The target was an HxlR family transcriptional regulator from Paenibacillus: MTTAKSSNNYIPKTPLTIECNVEKTLEVLGGKWAFLVLRELFDGTQRFGALQRKITNVSPRALTSTLRHLEEHGVLERHVFPTVPVTVEYSLTPKGEDLHQILKEMKLWSAKWT

The starting design was a 66-residue minibinder: MEIDDDILDSFYYFYYDAFEANGGSDDDDDDEEDRRLFREAFRAFSERYGDRFDEIYEELRRFFRL

Predicted starting complex, target first:
């Protein structure tokens, strides 16, 4: 096992500094398009075409990547229904719904200070 | 002419599979990757649902801006 280091050369975190948990939240919200996707999903379940039409200038690859990213972090669920043709829907998890209040506060801050 | 949303979302199912199979690259400036993903997705889509390929292909290309 070569990964067990006493690692004295790294200072990735110091005691009494910025909380690691905020950085984890920023990883979830990271990416150019994540906020816009979340904003649309706060209005309820959406299909890919609807998101693509509502989020101007996002490419299908970027939208796909963003949806996959949020799904991997447990923020949204991808539901595949065995219809003909197949139907795919995206909706927020309880974890994703909890981001709503955070993003609302960010909007209020921006409206006040920008 | 607007593409049928059911057709579009069904095509996206195959597009997602192509995206995953090709490593999930998100390089925004790779137009050739975008075209490759689209072609792979359309091939799989057409094998499953294929009638009227030419009309549907061009409508999908326009929606994907390719």
């Amino acid at each position: 096992m070569t990964t067990a280091k006493s690692s004295n050369n790294y200072i990735p975190k110091t005691p009494l500094t910025i909380e690691c948990n905020v950085e984890k939240t920023l990883e979830v919200l990271g990416g150019k398009w994540a906020f816009l996707v979340l904003r649309e999903l706060f209005d309820g379940t959406q299909r890919f075409g609807a998101l693509q039409r509502k989020i101007t200038n996002v490419s299908p690859r970027a939208l796909t990547s963003t949806l996959r990213h949020l799904e991997e972090h447990g923020v949204l669920e991808r539901h595949v229904f065995p219809t003909v043709p197949v139907t795919v829907e995206y909706s927020l998890t309880p974890k994703g719904e909890d981001l709503h209040q955070i993003l609302k506060e960010m909007k209020l801050w921006s409206a006040k200070w920008t | 002419m607007e593409i049928d949303d059911d057709i579009l979302d069904s095509f996206y199912y195959f597009y997602y599979d192509a995206f995953e199979a090709n490593g999930g690259s998100d390089d925004d400036d790779d137009d050739e990757e975008d075209r490759r993903l689209f072609r792979e997705a359309f091939r799989a889509f057409s094998e499953r649902y294929g009638d009227r390929f030419d009309e549907i292909y061009e409508e999908l290309r326009r929606f994907f801006r390719l």

The site on the target combined arginines (Arg47, Arg53, Arg61, Arg68 and Arg78) with nonpolar surface at Phe48, Pro60, Val80, Pro85, Val86 and Val88. The binder's first helix supplied most of the contacts, and the starting design was the first baseline for comparison. All structures and changes in binding were computed, not measured.

## Variant 1

Once tryptophan stood in place of Asp9, phenylalanine in place of Tyr12 and tryptophan in place of Glu33, predicted affinity was far lower. Asp9 had formed a salt bridge with target Arg47 and hydrogen bonds to the backbone of Phe48 and Gly49, while Tyr12 had hydrogen-bonded to target Tyr90. The replacements could not reproduce this chemistry, but the complex was too uncertain to apportion blame.

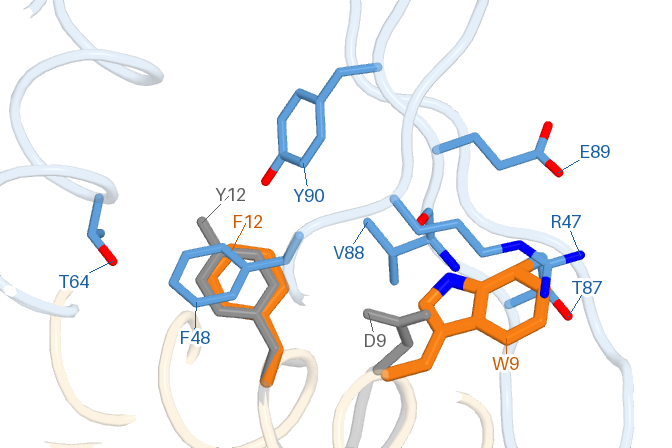
Tryptophan at 9 and phenylalanine at 12 are shown with target Arg47, Phe48 and Tyr90, with old side chains gray, new ones orange and target residues blue. Throughout, dashed lines are the polar contacts of just the one model drawn; the text follows the consensus of the predictions, so the two can differ.

## Variant 2

Valine in place of Leu37 was predicted to be neutral for binding. The shorter side chain in the second helix lost its hold on target Arg61, as did binder Tyr15. Binder Glu33 gained a salt bridge to that arginine, perhaps compensating.

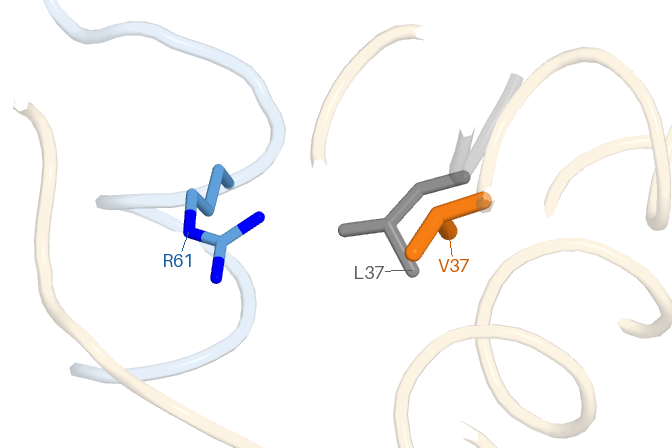
Valine in place of Leu37 is shown with target Arg61.

## Variant 3

The complex bearing valine in place of Ile3 was predicted to be about as tight as the baseline. This loop position went from grazing target Arg53 to hydrogen-bonding with it through the backbone, an interaction that needs no particular side chain.

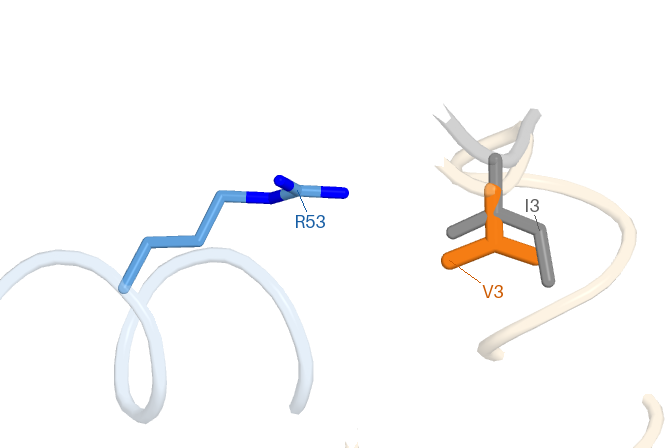
Valine in place of Ile3 is shown with target Arg53.

## Variant 4

Carrying serine in place of Glu33 and tyrosine in place of Arg65, the binder was expected to bind like the baseline. Serine gained a hydrogen bond to target Arg61, while tyrosine gave up arginine's bond to the backbone of target Val58. The two may have offset each other.

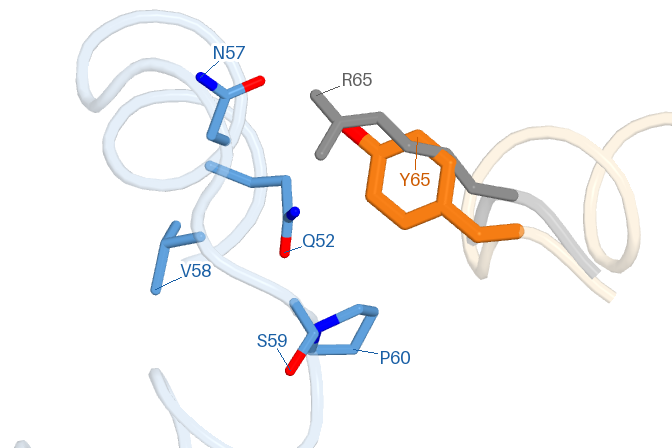
Tyrosine in place of Arg65 is shown with target Gln52, Val58 and Pro60.

## Variant 5

Per the model, threonine in place of Tyr12, valine in place of Asp26 and serine in place of Asp34 probably left affinity unaltered. Threonine still met target Phe48 but no longer reached Thr64 or Tyr90. Valine only brushed target Ser65, and serine surrendered a salt bridge to Arg61. New contacts from binder Tyr15 and Tyr16 may have absorbed these losses.

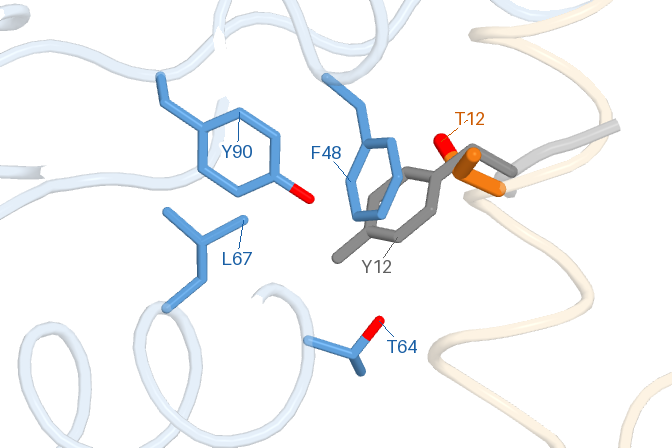
Threonine in place of Tyr12 is shown with target Phe48, Thr64 and Tyr90.

## Variant 6

With arginine in place of Glu2, predicted affinity was essentially unchanged. The charge reversal removed a salt bridge to target Arg53, suggesting that this pairing at the binder's tip contributed little.

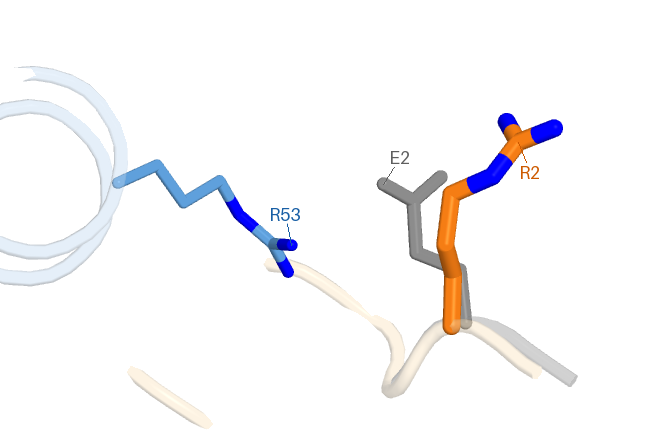
Arginine in place of Glu2 is shown with target Arg53.

## Variant 7

Alanine in place of Ser10 was predicted to stabilize binding, and this variant became the baseline. Serine had rested against target Pro85 and Val86, whereas alanine kept only the proline. The gain therefore came without added contact. Alanine plausibly helped by favoring the helix and removing a hydroxyl from a nonpolar surface.

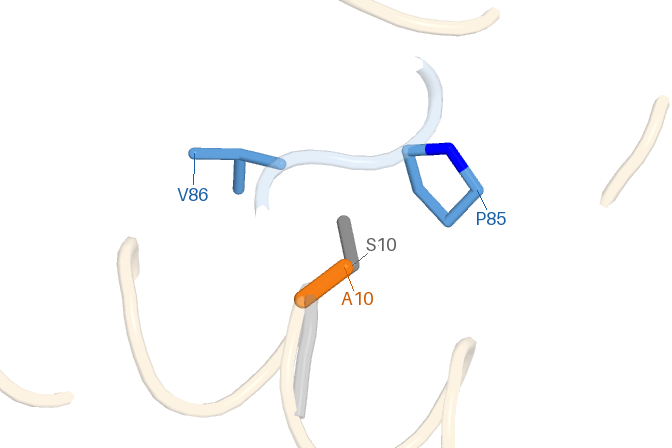
Alanine in place of Ser10 is shown with target Pro85 and Val86.

## Variant 8

The complex bearing leucine in place of Ile3, arginine in place of Asp6 and isoleucine in place of Leu8 was modelled as no different in strength from the baseline. Leucine barely reached target Arg53, and isoleucine loosened the contact with Gly49. Binder positions 6 and 9 both lost their salt bridges to target Arg47, which thus seemed dispensable here.

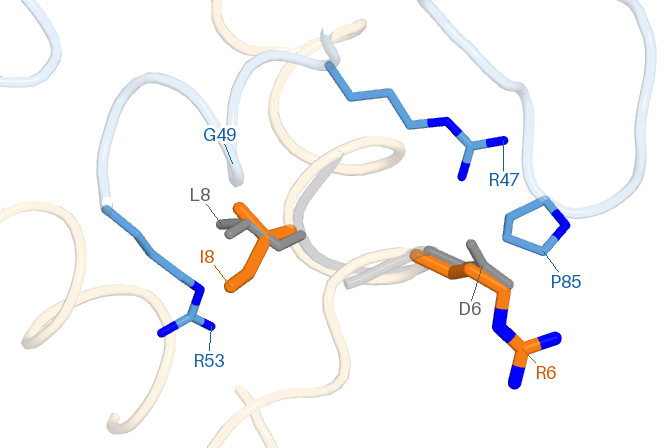
Arginine at 6 and isoleucine at 8 are shown with target Arg47, Gly49, Arg53 and Pro85.

## Variant 9

Carrying glutamate in place of Phe19 and phenylalanine in place of Asp30, the binder was predicted to match the baseline. Phe19 had lain across target Arg61, Thr64 and Ser65. Glutamate kept Thr64 and formed a salt bridge with Arg68, apparently an even trade of surface for charge pairing. Position 30 remained peripheral.

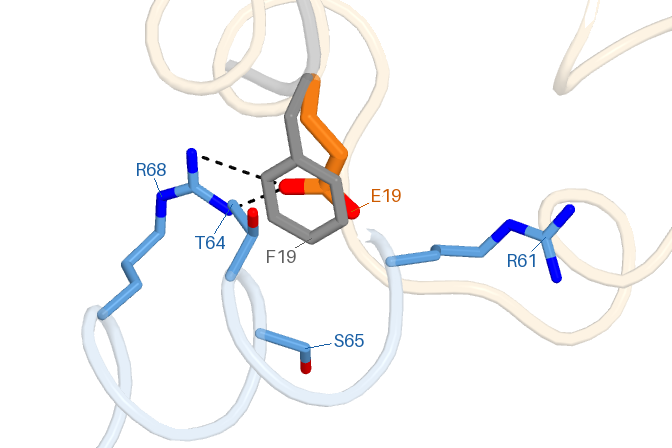
Glutamate in place of Phe19 is shown with target Arg61, Thr64, Ser65 and Arg68.

## Variant 10

Per the model, phenylalanine in place of Asp9, histidine in place of Tyr15 and isoleucine in place of Glu20 lowered affinity sharply. No reliable binding geometry emerged. Tyr15 had covered target Pro60 and Arg61, and Glu20 had paired with Arg68. Either might have mattered, but an aromatic ring at position 9 was the feature shared with variant 1.

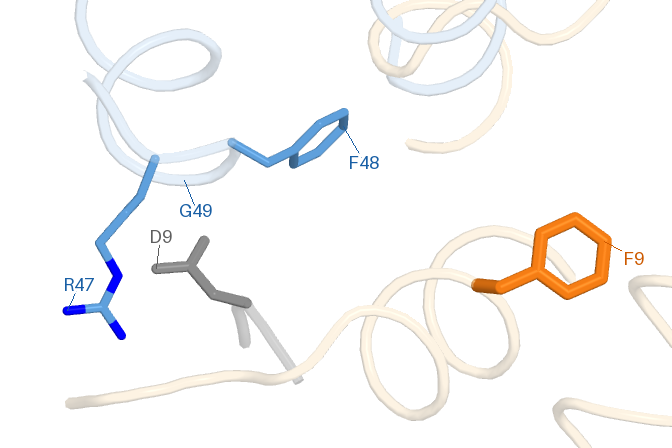
Phenylalanine in place of Asp9, overlaid on the earlier design's pose, is shown with target Arg47, Phe48 and Gly49.

## Variant 11

Once aspartate stood in place of both Tyr16 and Phe63, predicted affinity was higher, and both substitutions were carried forward. Tyr16 had leaned on target Thr64 and Arg78 and hydrogen-bonded to Glu71. Aspartate instead formed salt bridges with Arg68 and Arg78, a natural match for their positive charge. Position 63, in the third helix, withdrew from target Gln52 and Arg53. Neither substitution could be credited separately.

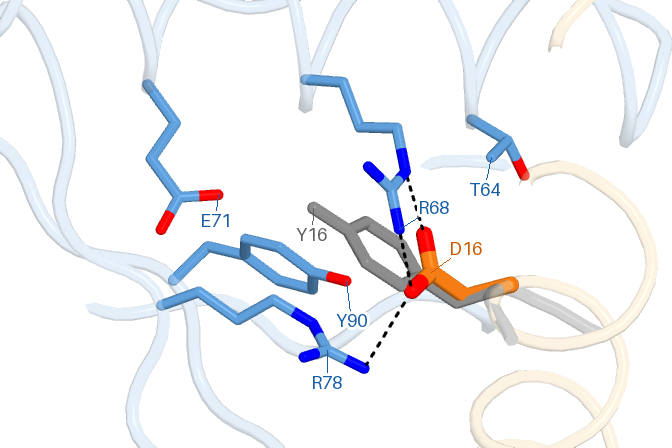
Aspartate in place of Tyr16 is shown with target Thr64, Arg68, Glu71 and Arg78.

## Variant 12

For phenylalanine in place of both Tyr12 and Tyr13, with arginine in place of Glu20, the computed verdict was destabilizing for binding. Phe13 retained the contacts with target Val80, Val86 and Val88. Phe12 stayed against target Phe48 and Pro60 but lacked the hydrogen bond that tyrosine made to Gln52 in this baseline. Arg20 replaced a salt bridge with a positive charge near target Arg68 and Arg78, making repulsion a plausible cause.

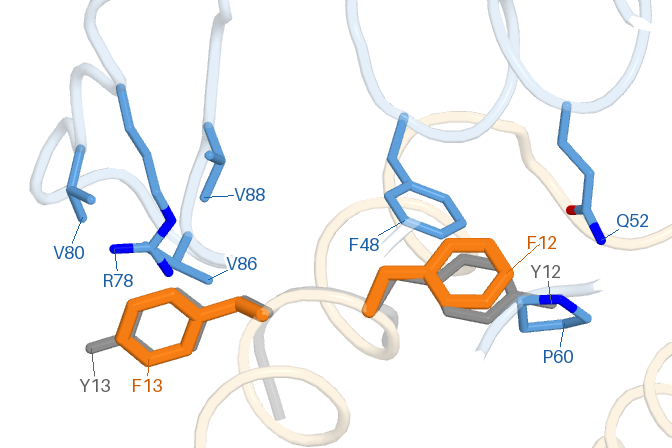
Phenylalanines at 12 and 13 are shown with target Phe48, Gln52, Pro60, Val80, Val86 and Val88.

## Variant 13

The complex bearing methionine in place of Leu8 and tyrosine in place of Asp16 was predicted to be as tight as the baseline. Methionine made no lasting contact. Tyrosine exchanged the salt bridges for contact with target Thr64, Arg68 and Arg78 and a hydrogen bond to Glu71. Either residue seemed to serve at 16, cautioning against attributing variant 11's gain to Asp16 alone.

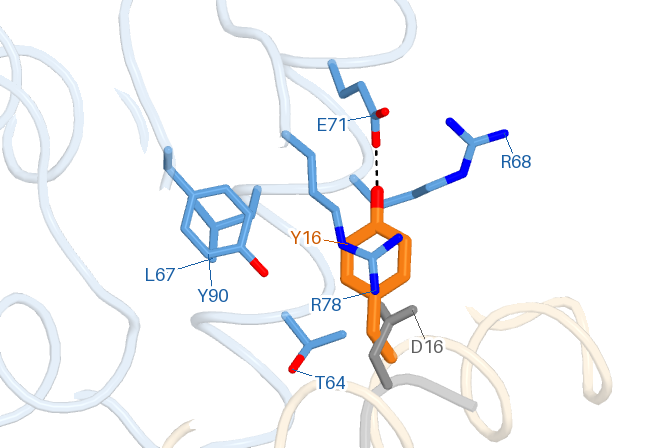
Tyrosine in place of Asp16 is shown with target Thr64, Arg68, Glu71 and Arg78.

## Variant 14

Carrying leucine in place of Glu20 and glutamine in place of Arg65, the binder was expected to bind like the baseline. Leucine lay against target Arg68 without a salt bridge, and position 65 had no persistent contact before or after. Set beside variant 12, this suggested that position 20 tolerated losing its charge better than reversing it.

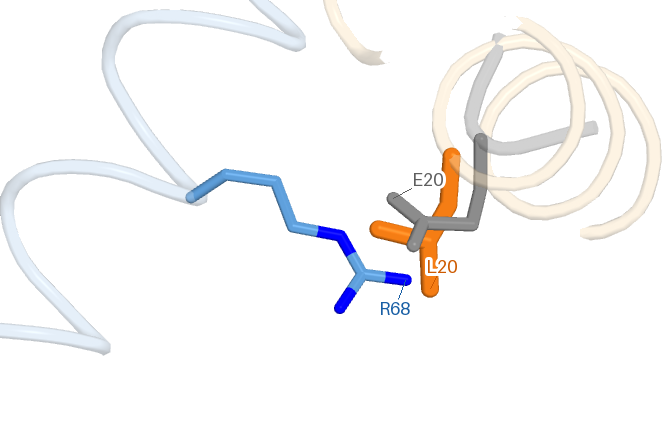
Leucine in place of Glu20 is shown with target Arg68.

## Variant 15

Per the model, tryptophan in place of Asp9 and isoleucine in place of Phe53 greatly lowered affinity. Binder Phe53 had touched target Pro85, but its replacement could not be assessed because the complex again lacked a dependable arrangement. Since variant 8 had tolerated losing the Arg47 salt bridges, the likelier problem was bulk at position 9 or the loss of its hydrogen bonding to the target backbone.

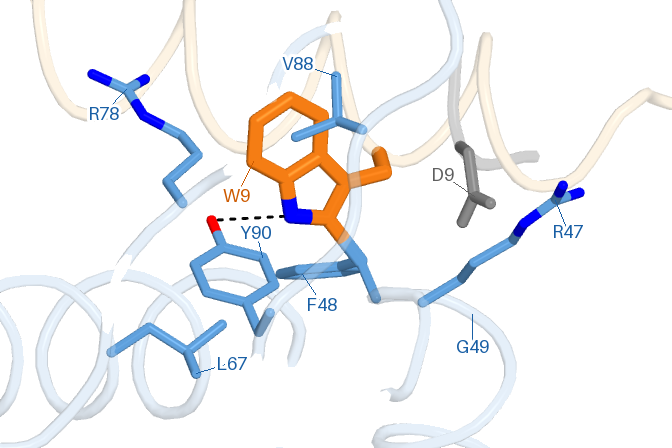
Tryptophan in place of Asp9 is shown with target Arg47, Phe48 and Gly49.

## Variant 16

With histidine in place of Tyr12, alanine in place of Arg52 and glutamate in place of Arg62, predicted affinity was far higher, and all three were kept. Histidine retained target Phe48, released Pro60 and hydrogen-bonded to Thr64 instead of Gln52. Binder Phe64 also gained contact with target Phe48. Neither Ala52 nor Glu62 held the target, but removing two arginines may have eased repulsion from this basic site. The individual contributions remained unresolved.

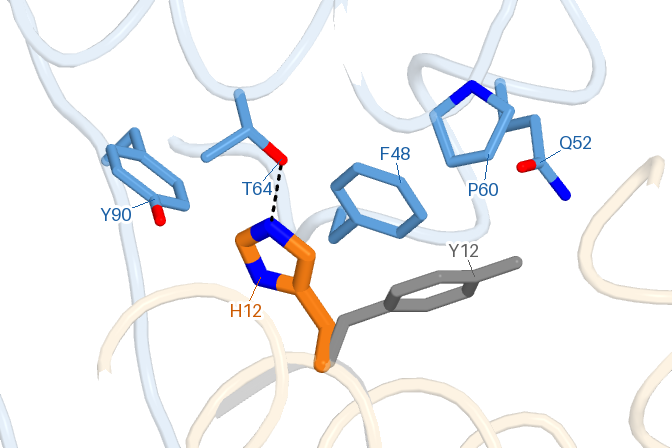
Histidine in place of Tyr12 is shown with target Phe48, Gln52, Pro60 and Thr64.

## The final design

Variant 16 was the best overall, with a confidently modelled interface and predicted binding far better than at the start. It carried the substitutions Ala10, His12, Asp16, Ala52, Glu62 and Asp63: MEIDDDILDAFHYFYDDAFEANGGSDDDDDDEEDRRLFREAFRAFSERYGDAFDEIYEELREDFRL

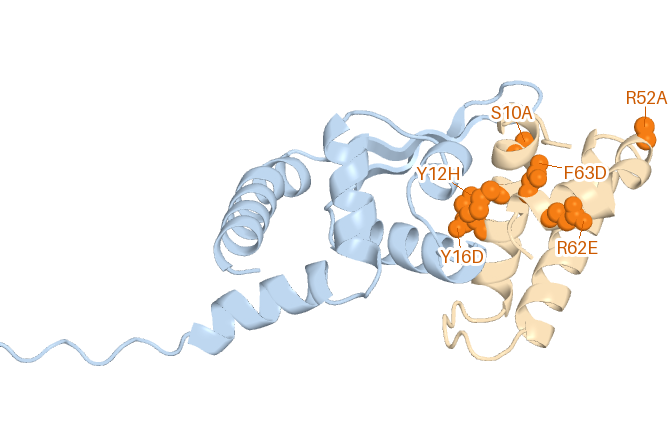
The final complex is shown with the target pale blue, the binder pale orange and side chains that differ from the start as orange spheres.

## What the target wanted

The predictions favored an acidic binder whose first helix carried the interface. They favored aspartate at 9, against the target backbone beside Arg47, and alanine at 10, against target Pro85. At 12, by target Phe48, side chains capable of hydrogen bonding fared best, with histidine in the top design. Position 16 accepted aspartate or tyrosine facing target Arg68 and Arg78, and position 20 accepted glutamate or leucine.

Binder Tyr13, Tyr15, Phe19, Tyr49 and Phe64 supplied aromatic contact in the final model, though their necessity was not established. Positions 2, 3 and 37 were tolerant of the substitutions tried.

The predictions argued most consistently against an aromatic residue at 9 and, more tentatively, against positive charge at 20 or phenylalanine at 12, although none was tested alone.